# Reshaping a nanobody against SufC

The surface covered by this nanobody was largely helical, with a tryptophan and a leucine set among arginines and lysines, and a histidine-bearing loop alongside. It belonged to SufC from Ignicoccus, an ATPase of iron-sulfur cluster assembly. All structures and effects on binding were evaluated by computer, and none was measured.

Target sequence: MRELQGLEVVDLWVSVGNKTILKGVNLKLPRGEFHALVGPNGAGKSTLAMTLAGYPGYKVVKGDILLDGESIKDLPPEERAKKGLAVLLQHPPELEGIRVAELLERLKGLYGCKDSVEDLLRRVGLPSDMAFRYVNVGFSGGERKRFDLARVIAMRPKIVVMDEPDSGVDVESIKRIADGIKWLLSQNAGVLVITHYRNILKYVKPHLVHVMIDGRIVKSGGPEILEVIEEKGFAGVVA

Starting nanobody: QVQLQESGGGLVQPGGSLRLSCAASGTIISLSFMGWYRQAPGKERELVASIDSEGYTMYAESVEGRFTISRDNVKNTLYLQMNSLKPEDTAMYYCRDFDTNSWGQGTQVTVSS

Computed backbone of the complex, before any changes:
Amino acid sequence: MRELQGLEVVDLWVSVGNKTILKGVNLKLPRGEFHALVGPNGAGKSTLAMTLAGYPGYKVVKGDILLDGESIKDLPPEERAKKGLAVLLQHPPELEGIRVAELLERLKGLYGCKDSVEDLLRRVGLPSDMAFRYVNVGFSGGERKRFDLARVIAMRPKIVVMDEPDSGVDVESIKRIADGIKWLLSQNAGVLVITHYRNILKYVKPHLVHVMIDGRIVKSGGPEILEVIEEKGFAGVVA
Amino acid sequence: QVQLQESGGGLVQPGGSLRLSCAASGTIISLSFMGWYRQAPGKERELVASIDSEGYTMYAESVEGRFTISRDNVKNTLYLQMNSLKPEDTAMYYCRDFDTNSWGQGTQVTVSS
Repeated sequence: MRELQGLEVVDLWVSVGNKTILKGVNLKLPRGEFHALVGPNGAGKSTLAMTLAGYPGYKVVKGDILLDGESIKDLPPEERAKKGLAVLLQHPPELEGIRVAELLERLKGLYGCKDSVEDLLRRVGLPSDMAFRYVNVGFSGGERKRFDLARVIAMRPKIVVMDEPDSGVDVESIKRIADGIKWLLSQNAGVLVITHYRNILKYVKPHLVHVMIDGRIVKSGGPEILEVIEEKGFAGVVA
Repeated sequence: QVQLQESGGGLVQPGGSLRLSCAASGTIISLSFMGWYRQAPGKERELVASIDSEGYTMYAESVEGRFTISRDNVKNTLYLQMNSLKPEDTAMYYCRDFDTNSWGQGTQVTVSS
């Protein structure tokens, strides 16, 4: 049996406090593929993102998380990033007191990225003069999300998980985030987008769509699932 | 429905040239992120060149300076001009539209003396 080149979530059960939120999640994301994870609010999508990121408070009670066949479920976030798993959270931590160029140069150095700061900004549609601004100072919500993606690109990830990258931002920002996804795919990264509104999927078509309801993936298939959801809601998929 | 059809492959001696074409229907190449991939026997498919919707190009190190990606918006066709071909360039070549996740059927390039 060949090991998957990419991310594999194996029978994953996750508790937050005393409440079980993920109830046997199975998902395979090969490198070079773009998958979408959709579902109603409260389905467990963000719990999956936080668990993949390795944040405390998300207890894996059963199952495993494999990156290129190697278990990472017990690793802290920074070690998962070193192994090639980057997670872009819906509400990323604030950074202060550092210039855009300084942060990106540090990340490039740490991860061996050869793209220039200008190239990194261009991949997400940010102007080159942003290099001289302080991180998050005066950024719109869309600029913040695009900058967060530029940081992830600089990490040279094997797998990128994006939690609601299209939430609360304008259409131009959504298009530019989609550009970043296409760039990542061209670099043979696997990409998982968790999205409630599905707006970004209009600009880049996923290989597979996974539907999560009540802590389980109940359906996986091609992008035609999105049309069913649009017309009949999530109930239309559970047949 | 997106359809991509490659052509222009063949047998060529080392040092020779070929131009691959990818004719598209159901998508507009000038508005898409497009790429050429290749797959040699027993190897994984690899990106050779890409061109984004704004015309910015990227090349694999192994082909830089020898291959040129371009497109003809009137014919809705993507091209790969391959010069100074080497035996290591022998592979099945595919075009890809990243916007729609669409692939062509491939065209064989064989470089041998």

Numbering ran sequentially along each chain, without an antibody scheme. At the start, the binder's F33 (CDR1), L47 (framework), M58 (CDR2) and F98 (CDR3) covered the target helix carrying K182, W183, L185 and S186. In CDR2, E54 paired with target R176 and Y56 lay against target R122. In CDR3, D99 engaged target K182 and K205, while N101 met target H207.

## Step 1: R96Y+D99N

R96Y+D99N was flagged as lowering predicted affinity. In CDR3, R96 had only grazed target G32, L185 and H207, whereas tyrosine hydrogen-bonded to H207. N99 kept the backbone hydrogen bond to target K205 but traded the salt bridge with target K182 for a neutral hydrogen bond. Either replacement could have carried the cost, and the starting nanobody remained the working design.

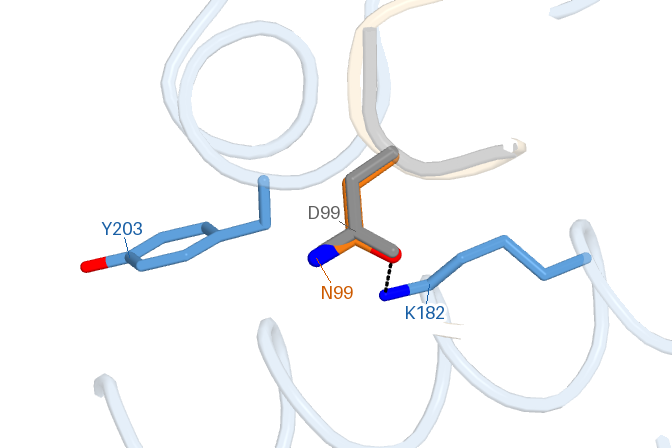
D99N beside target K182 and Y203, with the old side chain gray, the new one orange and target residues blue. Throughout, dashed lines are the polar contacts of just the one model drawn; the text follows the consensus of the predictions, so the two can differ.

## Step 2: F33Y+D99S

Under F33Y+D99S, predicted affinity fell sharply. The variant could not be placed reliably, so its contacts were unknown. Tyrosine added a hydroxyl to a ring that had rested against target K182, W183 and S186, and serine removed the charge that had paired with K182. Both may have disturbed the grip on that helix.

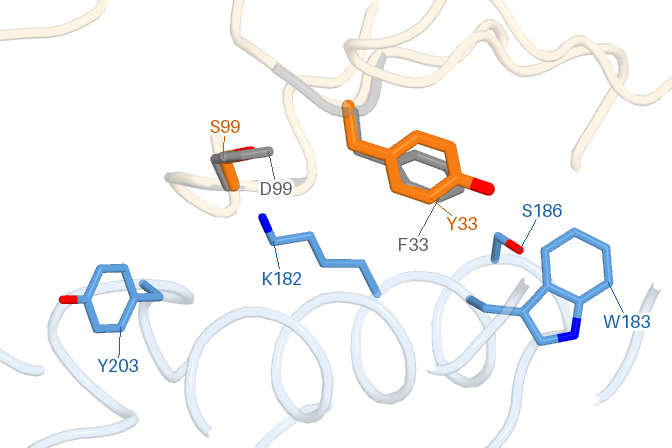
F33Y+D99S laid onto the working design's pose, near target K182, W183, S186 and Y203.

## Step 3: F33W+N101T

Compared with the working design, F33W+N101T was predicted to bind far more weakly. No dependable arrangement emerged. Tryptophan may have been too large for the space beside target W183, while the shorter, branched threonine may have missed the hydrogen bond that N101 had made to target H207.

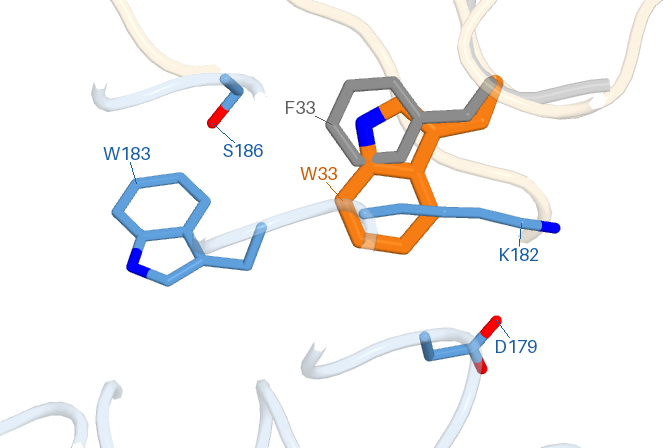
F33W with target D179, K182, W183 and S186.

## Step 4: D99F+N101S

D99F+N101S appeared strongly detrimental to modelled binding. Both CDR3 positions had made polar side-chain contacts. Phenylalanine could not form a salt bridge with target K182, and serine had less reach toward target H207, although the variant's uncertain placement left these explanations tentative.

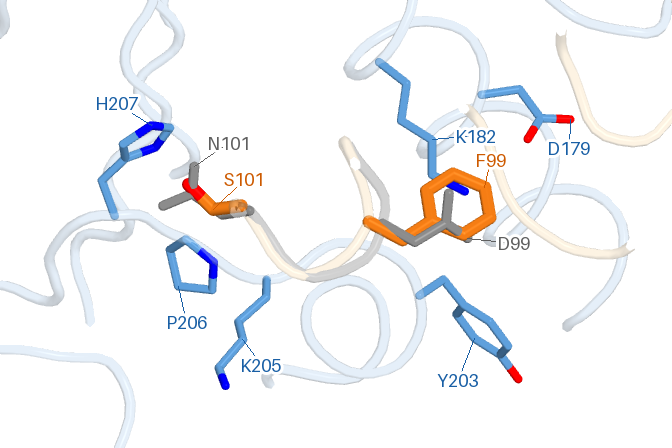
D99F+N101S superimposed on the working design's pose, near target K182, Y203, K205 and H207.

## Step 5: E54R+F98V

The prediction made E54R+F98V a loser by a wide margin. In CDR2, R54 found a salt bridge with target D179 but brought positive charge close to target R176, the glutamate's former partner. In CDR3, the smaller valine still touched target L185 and S186 but no longer reached K182.

The nanobody also shifted. Its Y37 gained a hydrogen bond to the target backbone at S186, and its R96 did likewise at G32 and L185. Meanwhile, Y56 left target R122 and D99 lost its backbone bond to target K205. The new bonds apparently could not offset the repulsion and lost contacts.

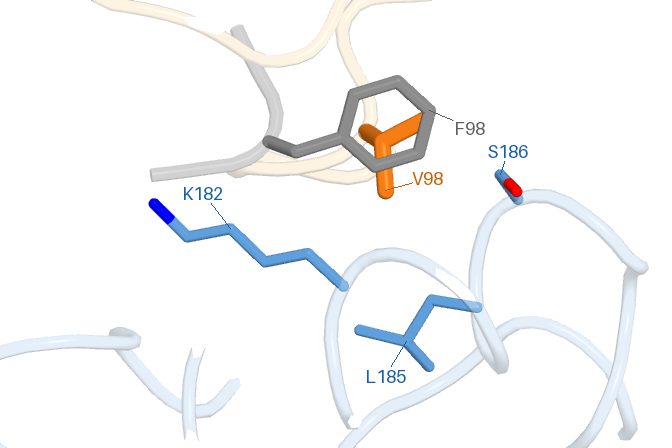
F98V with target K182, L185 and S186.

## Step 6: D52N+D99S

D52N+D99S registered a steep drop in computed affinity. D52 in CDR2 had only brushed target R122, while D99 had paired with target K182. Removing two negative charges opposite a basic surface may have weakened attraction, but there was no trustworthy structure to confirm this.

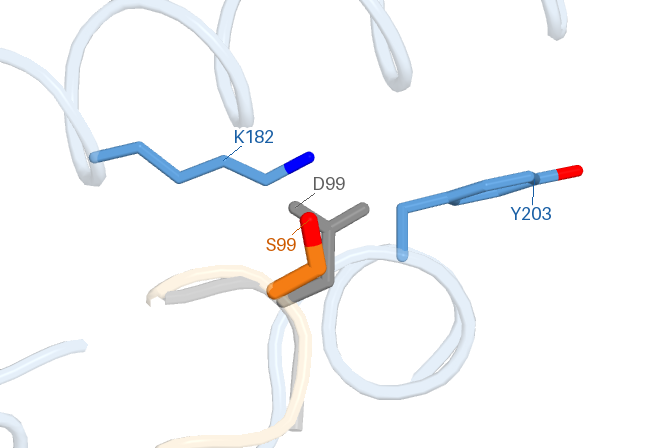
D99S laid onto the working design's pose, beside target K182 and Y203.

## Step 7: Y56Q+D99Y

With Y56Q+D99Y, expected affinity went far down. Glutamine removed the CDR2 ring that had lain against target R122, and tyrosine put a bulky, neutral ring where aspartate had met target K182. The new contacts could not be established, so lost packing and crowding were only possible causes.

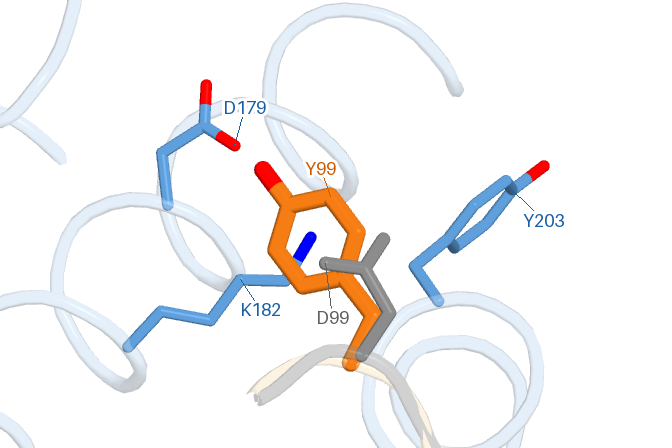
D99Y superimposed on the working design's pose, near target D179, K182 and Y203.

## Step 8: Y56M+M58N

Set against the working design, Y56M+M58N was predicted to bind more tightly. Tyrosine had touched only target R122, whereas methionine lay along D119, R122 and R123, perhaps because its flexible chain could follow their nonpolar portions. N58, though smaller and more polar than methionine, stayed against target W183.

Elsewhere, the binder's S53 gained a hydrogen bond to target D179, its E54 settled against target R176, and its framework E61 formed a salt bridge with target K114. The benefit may therefore have been partly indirect. Both replacements entered the working design.

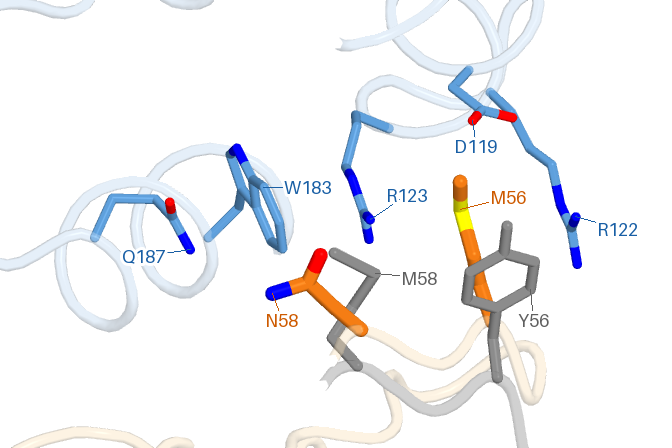
Y56M+M58N with target D119, R122, R123, W183 and Q187.

## Step 9: F33E+D99Y

F33E+D99Y looked severely harmful to predicted binding. The complex had no convincing geometry. Glutamate put a charge in place of the ring beside target W183, where shedding water would probably have been costly even with target K182 nearby. Tyrosine again removed that lysine's acidic partner.

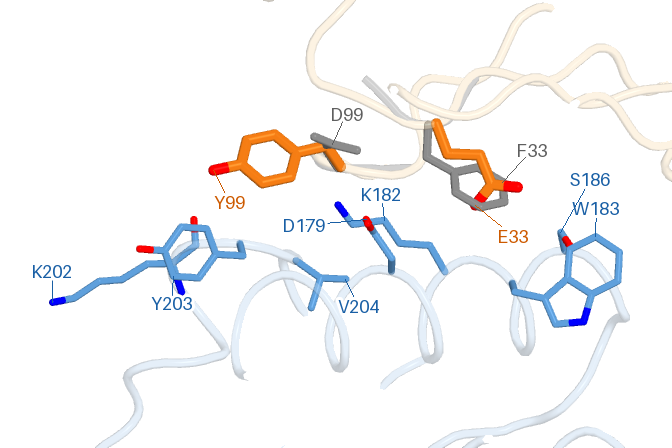
F33E+D99Y laid onto the working design's pose, near target D179, K182, W183, S186 and Y203.

## Step 10: S53Y+N101Q

S53Y+N101Q came out a heavy loser for modelled binding. In CDR2, tyrosine leaned on target D179 without serine's hydrogen bond, and neighbouring E54 lost both its packing and its salt bridge with target R176. The longer Q101 still touched target H207, but its hydrogen bond moved to the backbone of target K205. Disruption of the polar CDR2 contacts was a plausible cause, though N101Q could also have contributed.

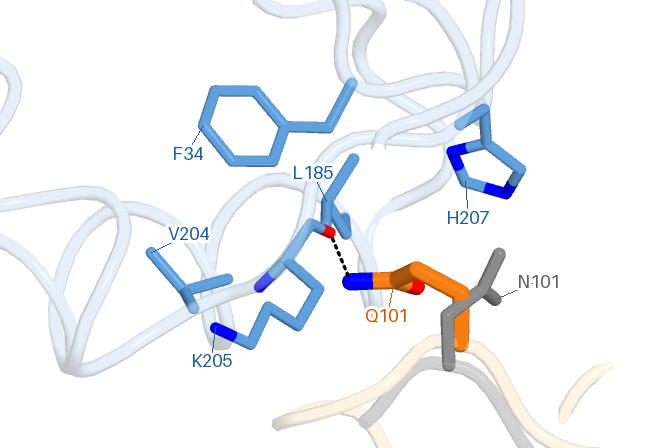
N101Q with target L185, V204, K205 and H207.

## Step 11: D52E+N58S

For D52E+N58S, the affinity prediction pointed down. D52 had lacked a steady partner, and the longer glutamate reached target R123 to form a salt bridge. S58 remained against target W183. However, the binder's M56 lost contact with R123, and its S53 lost the hydrogen bond to target D179. The added ion pair may have displaced more useful contacts, and the working design stayed as it was.

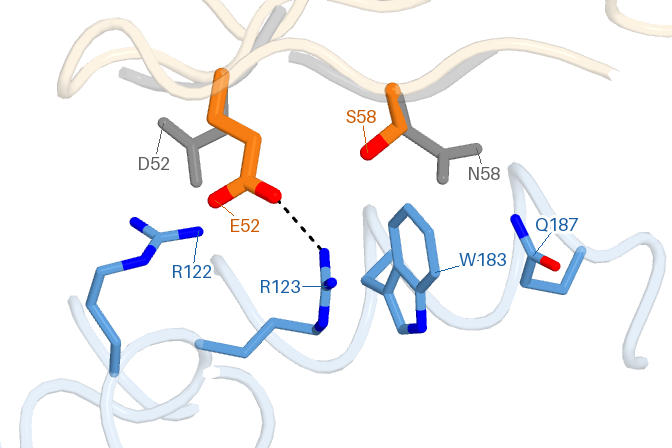
D52E+N58S with target R122, R123, W183 and Q187.

## Step 12: F33Y+N101R

Under F33Y+N101R, computed affinity dropped steeply. Arginine replaced the small amide at target H207 with a long, positive side chain near target K205, and tyrosine again added a hydroxyl by the helix. As in step 2, no reliable placement was found. This cast suspicion on F33Y, although it was never tested alone.

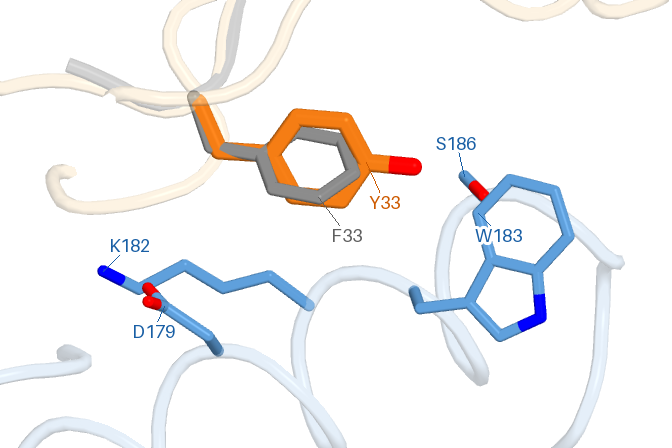
F33Y superimposed on the working design's pose, near target D179, K182, W183 and S186.

## Step 13: E54D+M56F

Relative to the working design, E54D+M56F was expected to bind more tightly. The shorter D54 preserved the salt bridge with target R176 but gave up packing against it. F56 touched target R122 without methionine's contacts to D119 and R123, and the binder's S53 lost its bond to target D179.

These contacts did not explain the gain. Less flexible side chains might have cost less to immobilize, but that was conjecture. Both replacements were carried forward.

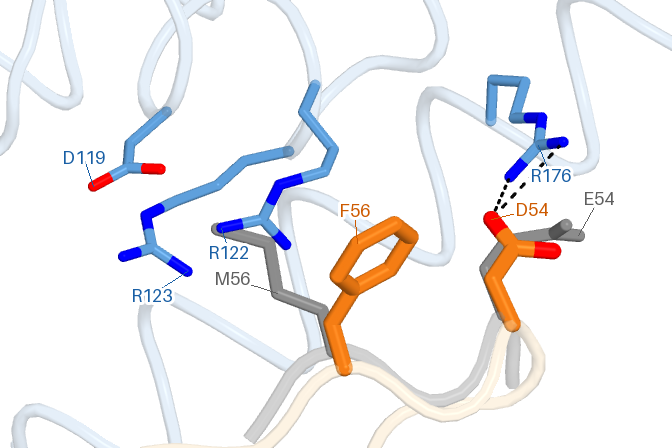
E54D+M56F with target D119, R122, R123 and R176.

## Step 14: I28D+D99N

I28D+D99N appeared beneficial to predicted binding. Position 28 in CDR1 had no lasting target contact before or after. N99 exchanged the salt bridge with target K182 for a hydrogen bond, while staying against that lysine and keeping the backbone bond to target K205.

D99N had made the same contacts in step 1 with the opposite outcome, which suggested that its companion replacement or the altered CDR2 mattered. D28 might have offered long-range attraction to the basic surface, but its effect was not isolated. Both replacements were kept.

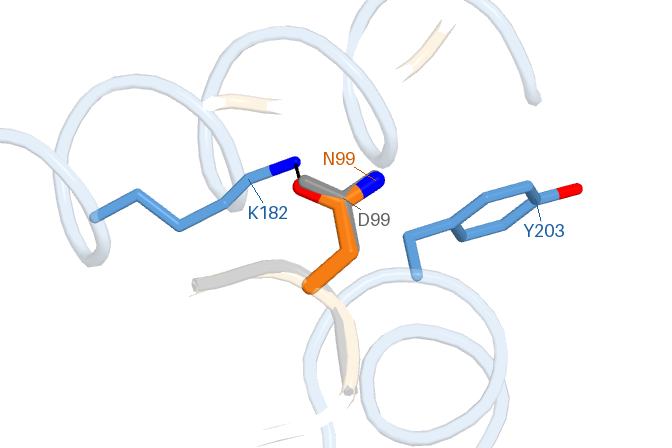
D99N with target K182 and Y203.

## The resulting design: I28D+E54D+Y56F+M58N+D99N

The working design after step 14 was the best overall, with a confidently modelled interface and far better predicted binding than the start.

Final nanobody: QVQLQESGGGLVQPGGSLRLSCAASGTDISLSFMGWYRQAPGKERELVASIDSDGFTNYAESVEGRFTISRDNVKNTLYLQMNSLKPEDTAMYYCRDFNTNSWGQGTQVTVSS

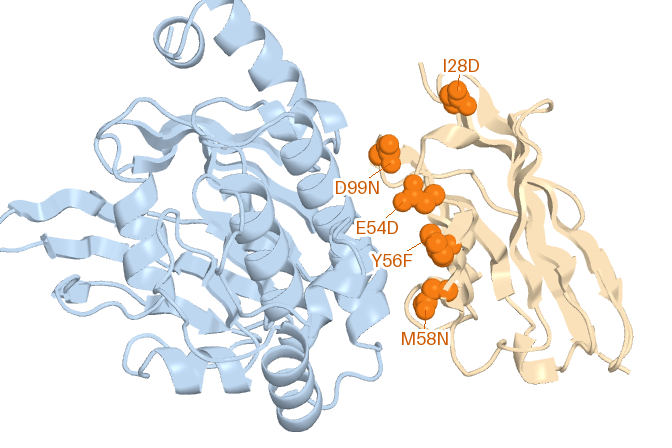
The whole final complex, with the target pale blue, the binder pale orange and side chains that differ from the start as orange spheres.

## What the target wanted from a binder

The predictions favored a nonpolar centre, with the binder's F33 and F98 covering the target helix from K182 to S186, supported by L47 and by N58 against target W183. Around it they favored acids facing basic residues: in the final model, the binder's D52, D54 and E61 paired with target R122, R176 and K114, respectively. Binder position 56 suited a hydrophobic side chain against R122, either methionine or phenylalanine. In CDR3, the favored residues were aspartate or asparagine at 99 for target K182, and asparagine at 101 for target H207.

The predictions disfavored variants that replaced F33, F98 or N101, put serine or an aromatic ring at 99, placed tyrosine at 53, or set a positive charge at 54 opposite target R176. Because replacements always came in pairs, these warnings applied most firmly to the combinations tried. Overall, the predictions favored preserving the aromatic centre and its compact polar neighbours over simply adding contacts.